The target is a ubiquitin family protein from Ancylostomatidae, the hookworm family, and the binder is a nanobody; residues are numbered sequentially along each chain.

Target sequence: MSDVDDEGVPNISLKVKTTTAAYDVEVKENATVSDVKDVLVTKLNNVEKSLLCLIFSGKILKDHEKLQAHNIGDGMALHLVVRQGQQNRPSQANTTAPSQNTNNSTSNSSQPTVNVTFT

Starting binder sequence: QVQLVESGGGLVQPGGSLRLSCAASGFTVRNYAMGWFRQDPGKEREFVAALLNSSGARAYADSVKGRFTISRDNAKNTLYLQMNNPKPEDTAVYYCARNRERRGYLRYYDVGYWGQGTQVTVSS

This is the structural model for those sequences.
Amino acid sequence: MSDVDDEGVPNISLKVKTTTAAYDVEVKENATVSDVKDVLVTKLNNVEKSLLCLIFSGKILKDHEKLQAHNIGDGMALHLVVRQGQQNRPSQANTTAPSQNTNNSTSNSSQPTVNVTFT
Amino acid sequence: QVQLVESGGGLVQPGGSLRLSCAASGFTVRNYAMGWFRQDPGKEREFVAALLNSSGARAYADSVKGRFTISRDNAKNTLYLQMNNPKPEDTAVYYCARNRERRGYLRYYDVGYWGQGTQVTVSS
């Protein structure tokens, strides 16, 4: 009946703010930054995870970091910046795509967030 | 071989409760982001709730937050939607959904598997 896999780990409630909106996000207290981004993508439904930048106390948070490591707890606020222009919509599902990759997709060591129009 | 079978739909009175079940086979429910969408006749499917696989985080549409609870039973490989205090506007066909891939989030266009749906009707 109850979900026993979730027992023992309390949830925390966060406010995630942009310049235009605020979102309520509920995660486990032992959650990572990536987990918060997953909730945001699910709620927004129209953004790419790689474009989300979460900021707390002037620091850009990295996906693998635990919220606890930054002392982020219940009732606290994070700032969200959604980057623009780093990712286009996926190409059409048909075969009429131009086939040229004009982007420099050689960023295998610098940034994992290369152009995602075709990966 | 992936299958999602919804059950538990039916007629419910406002202020009552109803629990939807989504029995899964061919995969382990905790390994995928899964959720519930609903559809009114003539409209697009809209997000209701999700249980995200790795974090265990729950996301809810604003229209159901505080009234509906998503959960899972890993031993039964089953996802649930507990619908408390339903309102007439919750009347819809409810669909269980699973991501095509093991992503930590669930978006409509990332859904790879749908159940057949179960009708929920809230009397007015």

Every structure and every binding effect described here is computed, not measured in a laboratory.

The first variant carries one replacement, p.Tyr105Lys, in the binder's CDR3. Predicted affinity decreases sharply, so the starting design remains the running best. Tyr105 lies against the target's Asp38, Val41 and Lys49. With lysine there, the model no longer settles on a reliable placement, so no new contacts can be read. A likely reason is that lysine gives up the aromatic surface and brings a positive charge towards Lys49.

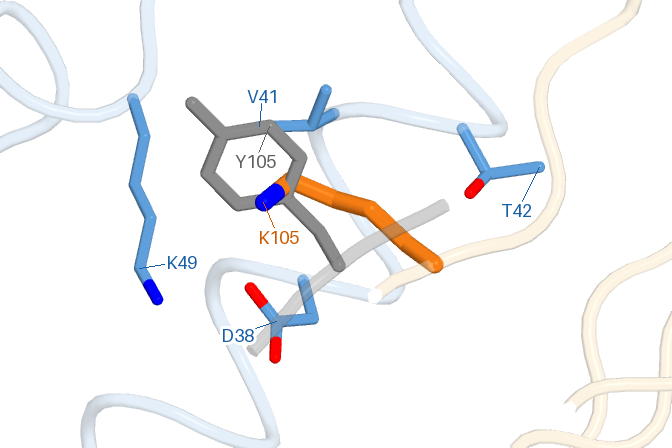
Close-up of p.Tyr105Lys, with the old side chain in gray, the new one in orange and target residues Asp38, Val41, Thr42 and Lys49 in blue. In every panel, a dashed line is a polar contact in that particular model; a bond that most other predictions lack is treated as absent in the text.

The next variant combines p.Gly104Arg and p.Leu106His, both in CDR3. It is predicted to weaken binding by a wide margin, and the starting design stays in place. Gly104 only grazes the target's Asp38, while Leu106 uses its backbone to hydrogen-bond with Thr42. Neither new residue has a dependable position in the model. Perhaps the added bulk and polarity suit this tight stretch poorly, but the pair cannot tell us which replacement does the harm.

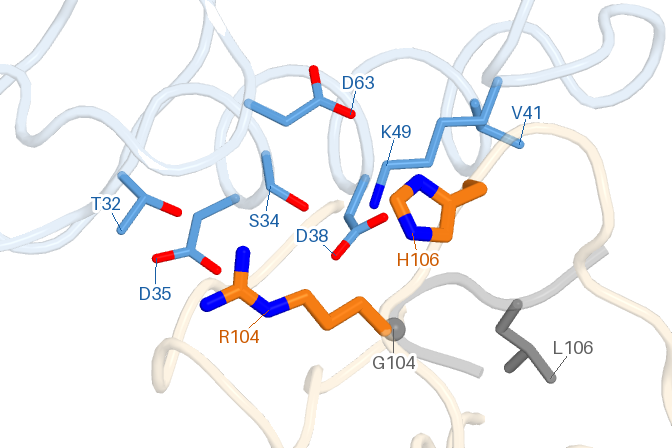
Close-up of p.Gly104Arg and p.Leu106His, laid onto the earlier design's pose, near target residues Asp35, Asp38, Val41 and Lys49.

Now p.Leu52Gly in CDR2 is paired with p.Leu106Gly in CDR3. This variant is far inferior by the score, and the running best is unchanged. Leu52 rests on the target's Asp38 and Val39; Leu106 makes the backbone hydrogen bond to Thr42. The modelled interface is too uncertain to show what survives. Glycine has no side chain to replace leucine's greasy surface, which may explain the loss, though the two positions are not separated.

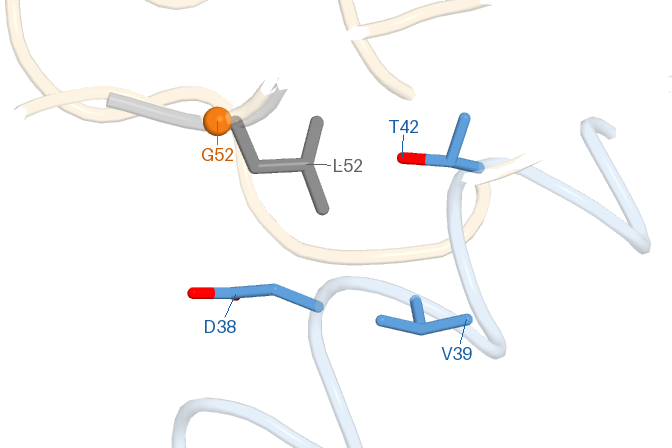
Close-up of p.Leu52Gly, laid onto the earlier design's pose, with target residues Asp38, Val39 and Thr42.

Two CDR3 replacements follow together: p.Tyr105Leu and p.Arg107Asp. The variant is predicted to destabilize the complex severely, so we still build on the starting design. Tyr105 covers Asp38, Val41 and Lys49 of the target. Arg107 does several jobs: it lies against Val41 and Asn45, its side chain hydrogen-bonds to the backbone of Val47, and it forms a salt bridge with Glu48. The new contacts cannot be trusted. One plausible contributor is charge, since aspartate would face Glu48 with the same sign, but the loss of tyrosine is mixed in.

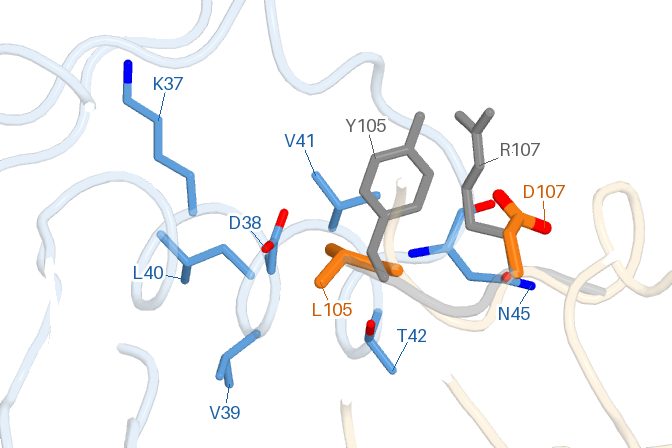
Close-up of p.Tyr105Leu and p.Arg107Asp, laid onto the earlier design's pose, with target residues Asp38, Val41, Thr42 and Asn45.

Next come p.Ser54Tyr in CDR2 and p.Leu106Gly in CDR3. Predicted affinity falls heavily, and the running best does not move. Ser54 has only a marginal contact with the target's Asp35, and Leu106 again supplies the backbone hydrogen bond to Thr42. The model offers no firm arrangement for either new residue. Tyrosine is much larger than serine and may crowd the edge of the interface, yet the glycine could equally be responsible.

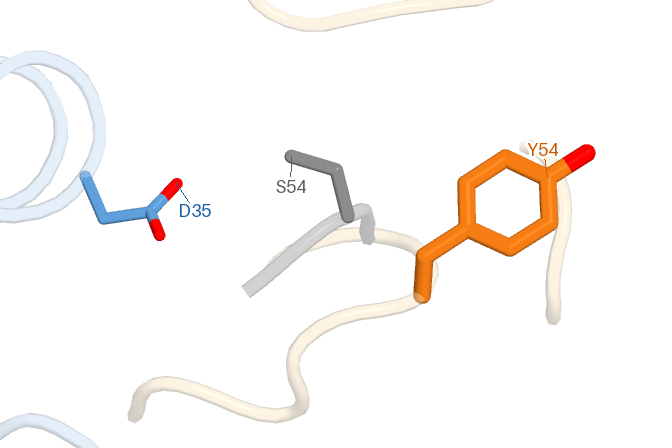
Close-up of p.Ser54Tyr, laid onto the earlier design's pose, with target residue Asp35.

In CDR2, p.Leu52Gln is joined by p.Arg58Glu. By the score this variant is greatly inferior, leaving the starting design as the running best. Leu52 sits on Asp38 and Val39, and Arg58 forms a salt bridge with the target's Asp3. Once more the predicted placement is unreliable. Glutamate reverses the charge opposite Asp3, which probably turns attraction into repulsion; glutamine also swaps a greasy side chain for a polar one, and the two effects arrive together.

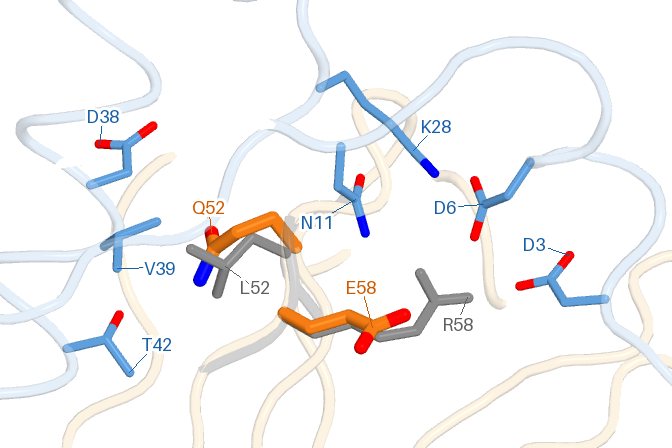
Close-up of p.Leu52Gln and p.Arg58Glu, laid onto the earlier design's pose, with target residues Asp3, Asp38, Val39 and Thr42.

The following variant has p.Ala50Ser in CDR2 and p.Tyr105His in CDR3. It is predicted to weaken binding, plainly but less drastically than the variants so far, and it is not carried forward. Residue 50 touches the target's Thr42 only lightly, before and after. His105 gains a hydrogen bond to Asp38 and keeps contact with Val41, but loses Lys49, and the binder shifts its pose. The smaller ring probably covers less of the target than tyrosine does.

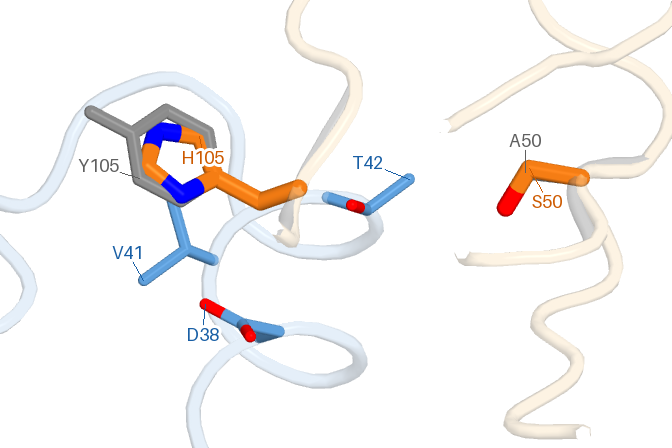
Close-up of p.Ala50Ser and p.Tyr105His, with the old binder laid onto the new pose, near target residues Asp38, Val41 and Thr42.

Then p.Arg107Lys and p.Tyr108Arg, neighbours in CDR3, are replaced together. Predicted affinity is essentially unchanged, and the starting design is kept. Lys107 gives up the salt bridge with Glu48 and the contact with Val47, but its side chain hydrogen-bonds to the backbone of Val41 and Leu44. Arg108 has no steady contact, whereas Tyr108 had used its backbone to hydrogen-bond with Asn45. Preserving the positive charge at 107 may help these gains and losses balance.

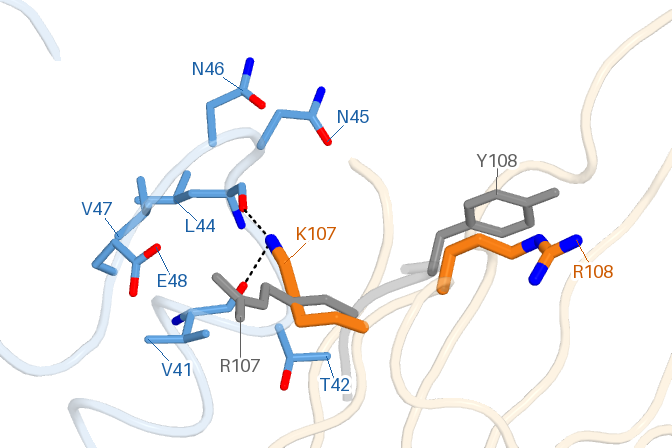
Close-up of p.Arg107Lys and p.Tyr108Arg, with target residues Val41, Leu44, Asn45, Val47 and Glu48.

Still in CDR3, the next pair is p.Gly104Pro and p.Tyr109Arg. This variant is predicted to strengthen binding and becomes the new running best. Pro104 now lies against the target's Asp38, which Gly104 hardly reached. Tyr109 had no lasting contact, while Arg109 forms a salt bridge with Glu48. Opposite charges offer a sensible reason for part of the gain, but the pair does not show how much each replacement contributes.

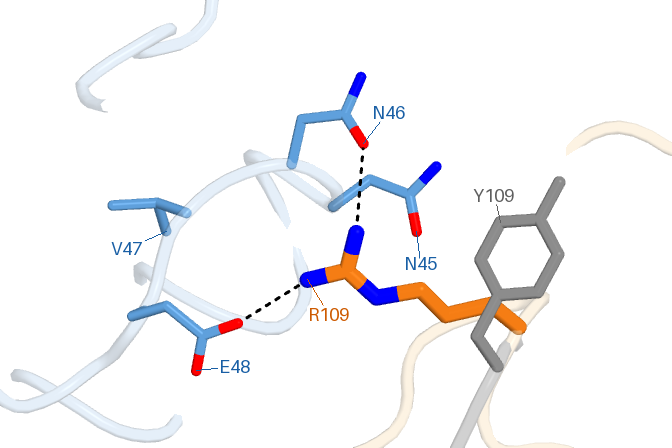
Close-up of p.Tyr109Arg, with target residues Asn45, Asn46, Val47 and Glu48.

On that new background, p.Leu52Trp in CDR2 is combined with p.Tyr105Ile in CDR3. Predicted affinity drops steeply, and the Pro104/Arg109 design remains the running best. Leu52 was resting on Asp38 and Val39, and Tyr105 on Asp38, Val41 and Lys49. No convincing placement emerges for the new side chains. Tryptophan may be too large for leucine's site, and isoleucine lacks an aromatic ring; either could matter.

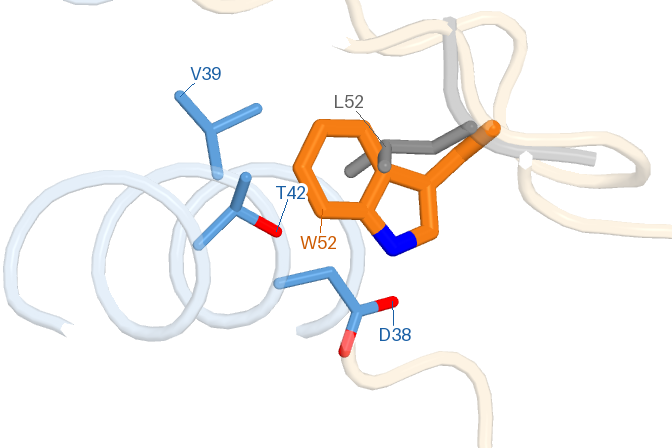
Close-up of p.Leu52Trp, laid onto the earlier design's pose, with target residues Asp38, Val39 and Thr42.

Here p.Ala59Ile in CDR2 accompanies p.Tyr105Gln in CDR3. The variant is predicted to destabilize the complex strongly, so it is set aside. Ile59 actually reaches more of the target, touching Val39 and Lys43 as well as Thr42. Gln105 keeps Asp38 and Val41 but loses Lys49. Elsewhere, Tyr60 loses its backbone hydrogen bond to Lys43, Lys65 its contact with Asp24, and Arg107 its hydrogen bond to Val47's backbone. The bulkier isoleucine may disturb its surroundings, though the missing aromatic ring is a second candidate.

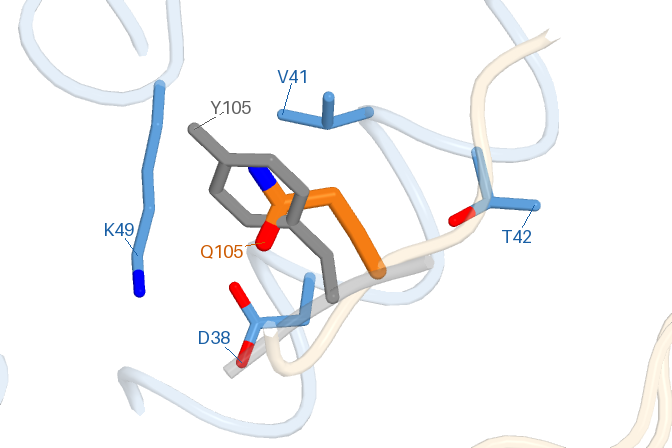
Close-up of p.Tyr105Gln, with target residues Asp38, Val41, Thr42 and Lys49.

A single CDR3 replacement, p.Leu106Phe, comes next. It makes no real difference to predicted affinity, and the running best stays as it is. The residue at 106 hydrogen-bonds to the target's Thr42 through its backbone, and phenylalanine does the same. Because that bond does not use the side chain, exchanging one greasy group for another plausibly costs little.

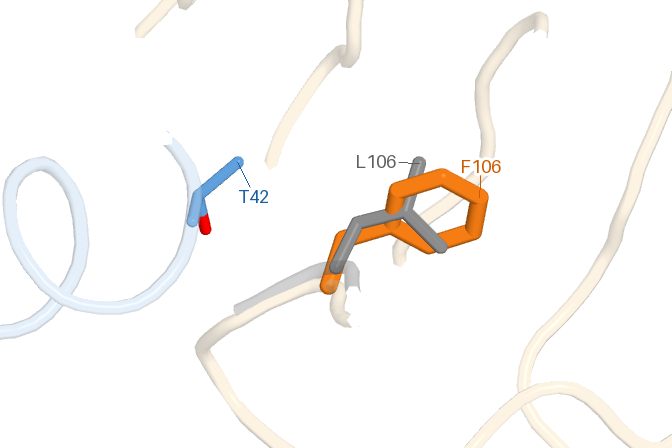
Close-up of p.Leu106Phe, with target residue Thr42.

Another lone CDR3 replacement is p.Arg109Pro. It is inferior by the score, and Arg109 is retained. The salt bridge with Glu48 disappears, leaving Pro109 with a slight brush against Asn45; Phe47, in the framework, picks up contact with Lys43. Proline carries no charge to pair with Glu48, the likeliest reason for the loss. This supports a useful role for Arg109 in the running best.

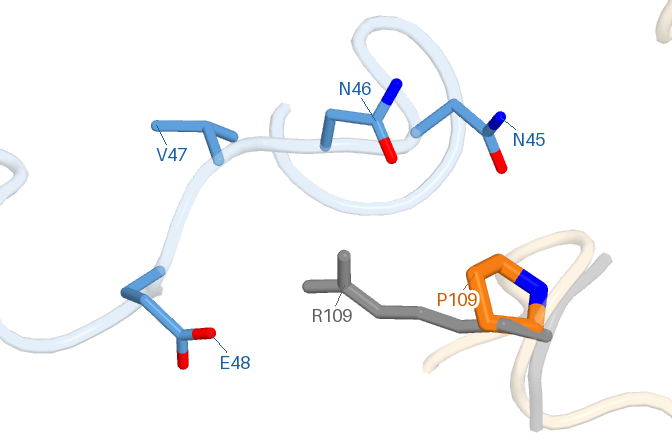
Close-up of p.Arg109Pro, with target residues Asn45, Asn46, Val47 and Glu48.

Now p.Arg30Ser in CDR1 is paired with p.Tyr105Trp in CDR3. Predicted affinity increases, and this variant becomes the running best. Residue 30 has no steady target contact in either form. Trp105 stays on Asp38, Val41 and Lys49, as tyrosine did, while the pose shifts. Some changes look unfavorable: Arg72 loses a salt bridge with the target's Asp6, and the binder's Asp62 comes near Asp24, a like charge. Tryptophan's larger aromatic surface may outweigh them, but Ser30 is not tested apart.

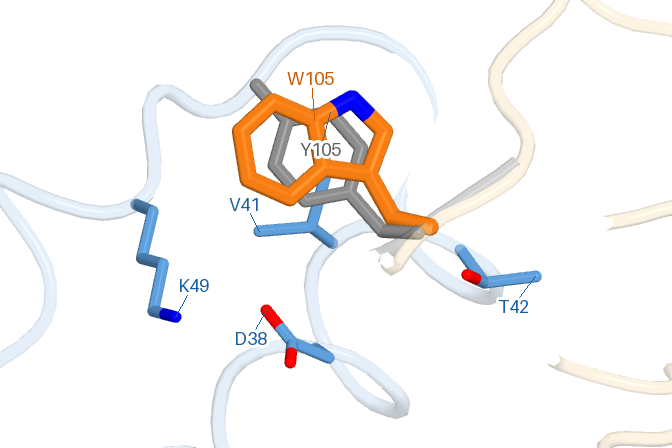
Close-up of p.Tyr105Trp, with target residues Asp38, Val41, Thr42 and Lys49.

The next pair is p.Ser55Asn in CDR2 and p.Asn99Asp in CDR3. It is predicted to weaken binding greatly, and the running best holds. Ser55 touches Asp35 and uses its backbone to hydrogen-bond with Lys28. Asn55 keeps Asp35, now with a hydrogen bond, but the link to Lys28 is gone and the pose shifts. Residue 99 has no steady contact before or after. Asparagine's extra size may upset the fit, though the new charge at 99 cannot be excluded.

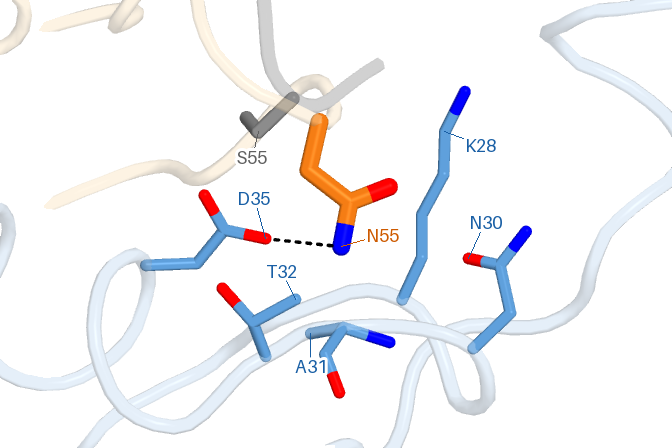
Close-up of p.Ser55Asn, with target residues Lys28, Asn30, Ala31, Thr32 and Asp35.

Back in CDR2, p.Ser54Pro stands alone. It is superior by the score and is carried forward as the new running best. Neither serine nor proline makes a steady contact with the target here, although the pose shifts. The contacts therefore do not explain the improvement.

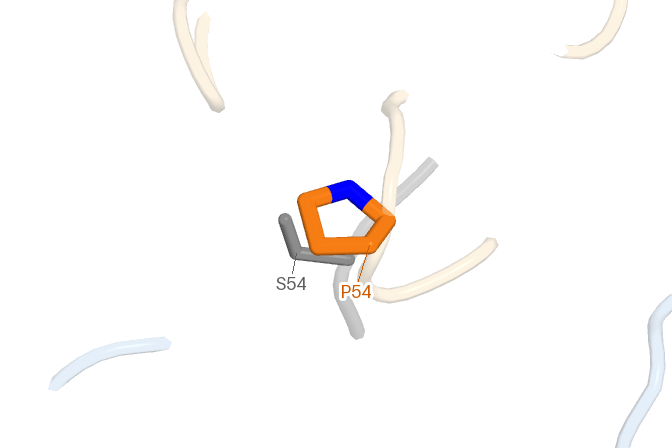
Close-up of p.Ser54Pro, where no target residue is close enough to be drawn.

One more CDR2 replacement, p.Ala57Arg, is made on this background. Predicted affinity decreases strongly, so the running best is unchanged. Ala57 sits lightly near Glu26, Val27 and Val39. Arg57 gains a salt bridge with Glu26 and lies against Val39, while Phe47 gains Asn45. However, the pose shifts and Ser55 loses Asp35. The large side chain may force a poorer overall fit that its new charge pairing does not repay.

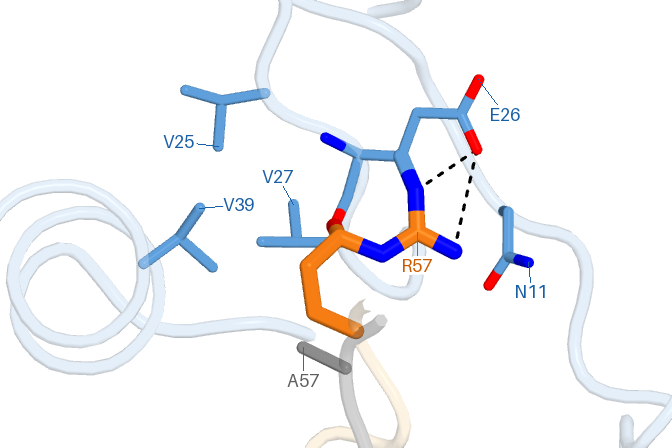
Close-up of p.Ala57Arg, with target residues Asn11, Val25, Glu26, Val27 and Val39.

The overall best is therefore the variant that added p.Ser54Pro. It also carries p.Arg30Ser, p.Gly104Pro, p.Tyr105Trp and p.Tyr109Arg, and is predicted to bind far more strongly than the starting design.

Final binder sequence: QVQLVESGGGLVQPGGSLRLSCAASGFTVSNYAMGWFRQDPGKEREFVAALLNPSGARAYADSVKGRFTISRDNAKNTLYLQMNNPKPEDTAVYYCARNRERRPWLRYRDVGYWGQGTQVTVSS

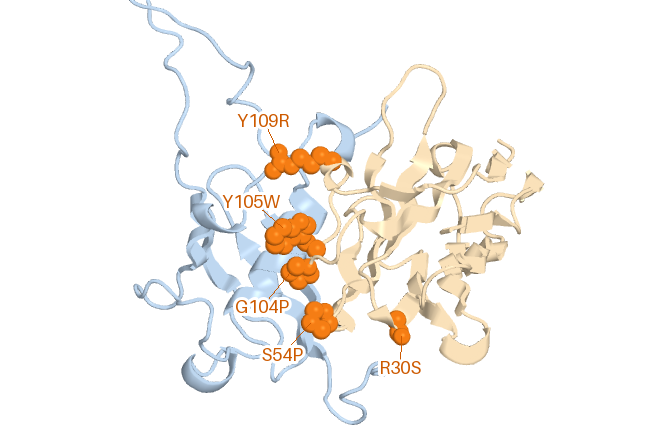
The whole final complex, with the target in pale blue, the binder in pale orange and the side chains that differ from the start as orange spheres.

What, then, do the predictions favor against this target? At the centre, position 105 favors a broad aromatic side chain over Asp38, Val41 and Lys49. Tryptophan appears in the best design, although it arrived with Ser30; lysine alone fares badly, and leucine, isoleucine, glutamine and histidine all appear in weaker pairs.

Around Glu48, positive charge is favored. Arg109 has the clearer support, while Arg107 also reaches Val41, Asn45 and Val47. Lysine at 107 seems tolerable alongside a change at 108; aspartate appears only in a failed pair. At 106, the backbone bond to Thr42 matters, and leucine or phenylalanine serves.

In CDR2, leucine at 52 suits Asp38 and Val39; glycine, glutamine and tryptophan all come in losing pairs. Small residues are favored at 55, 57 and 59, with the clearest warning against arginine at 57. Proline is favored at 54 for reasons the contacts leave open, and at 104 it belongs to a successful pair.

The predictions advise against placing negative charge opposite Asp3 or Glu48, or trading a good overall fit for one extra salt bridge.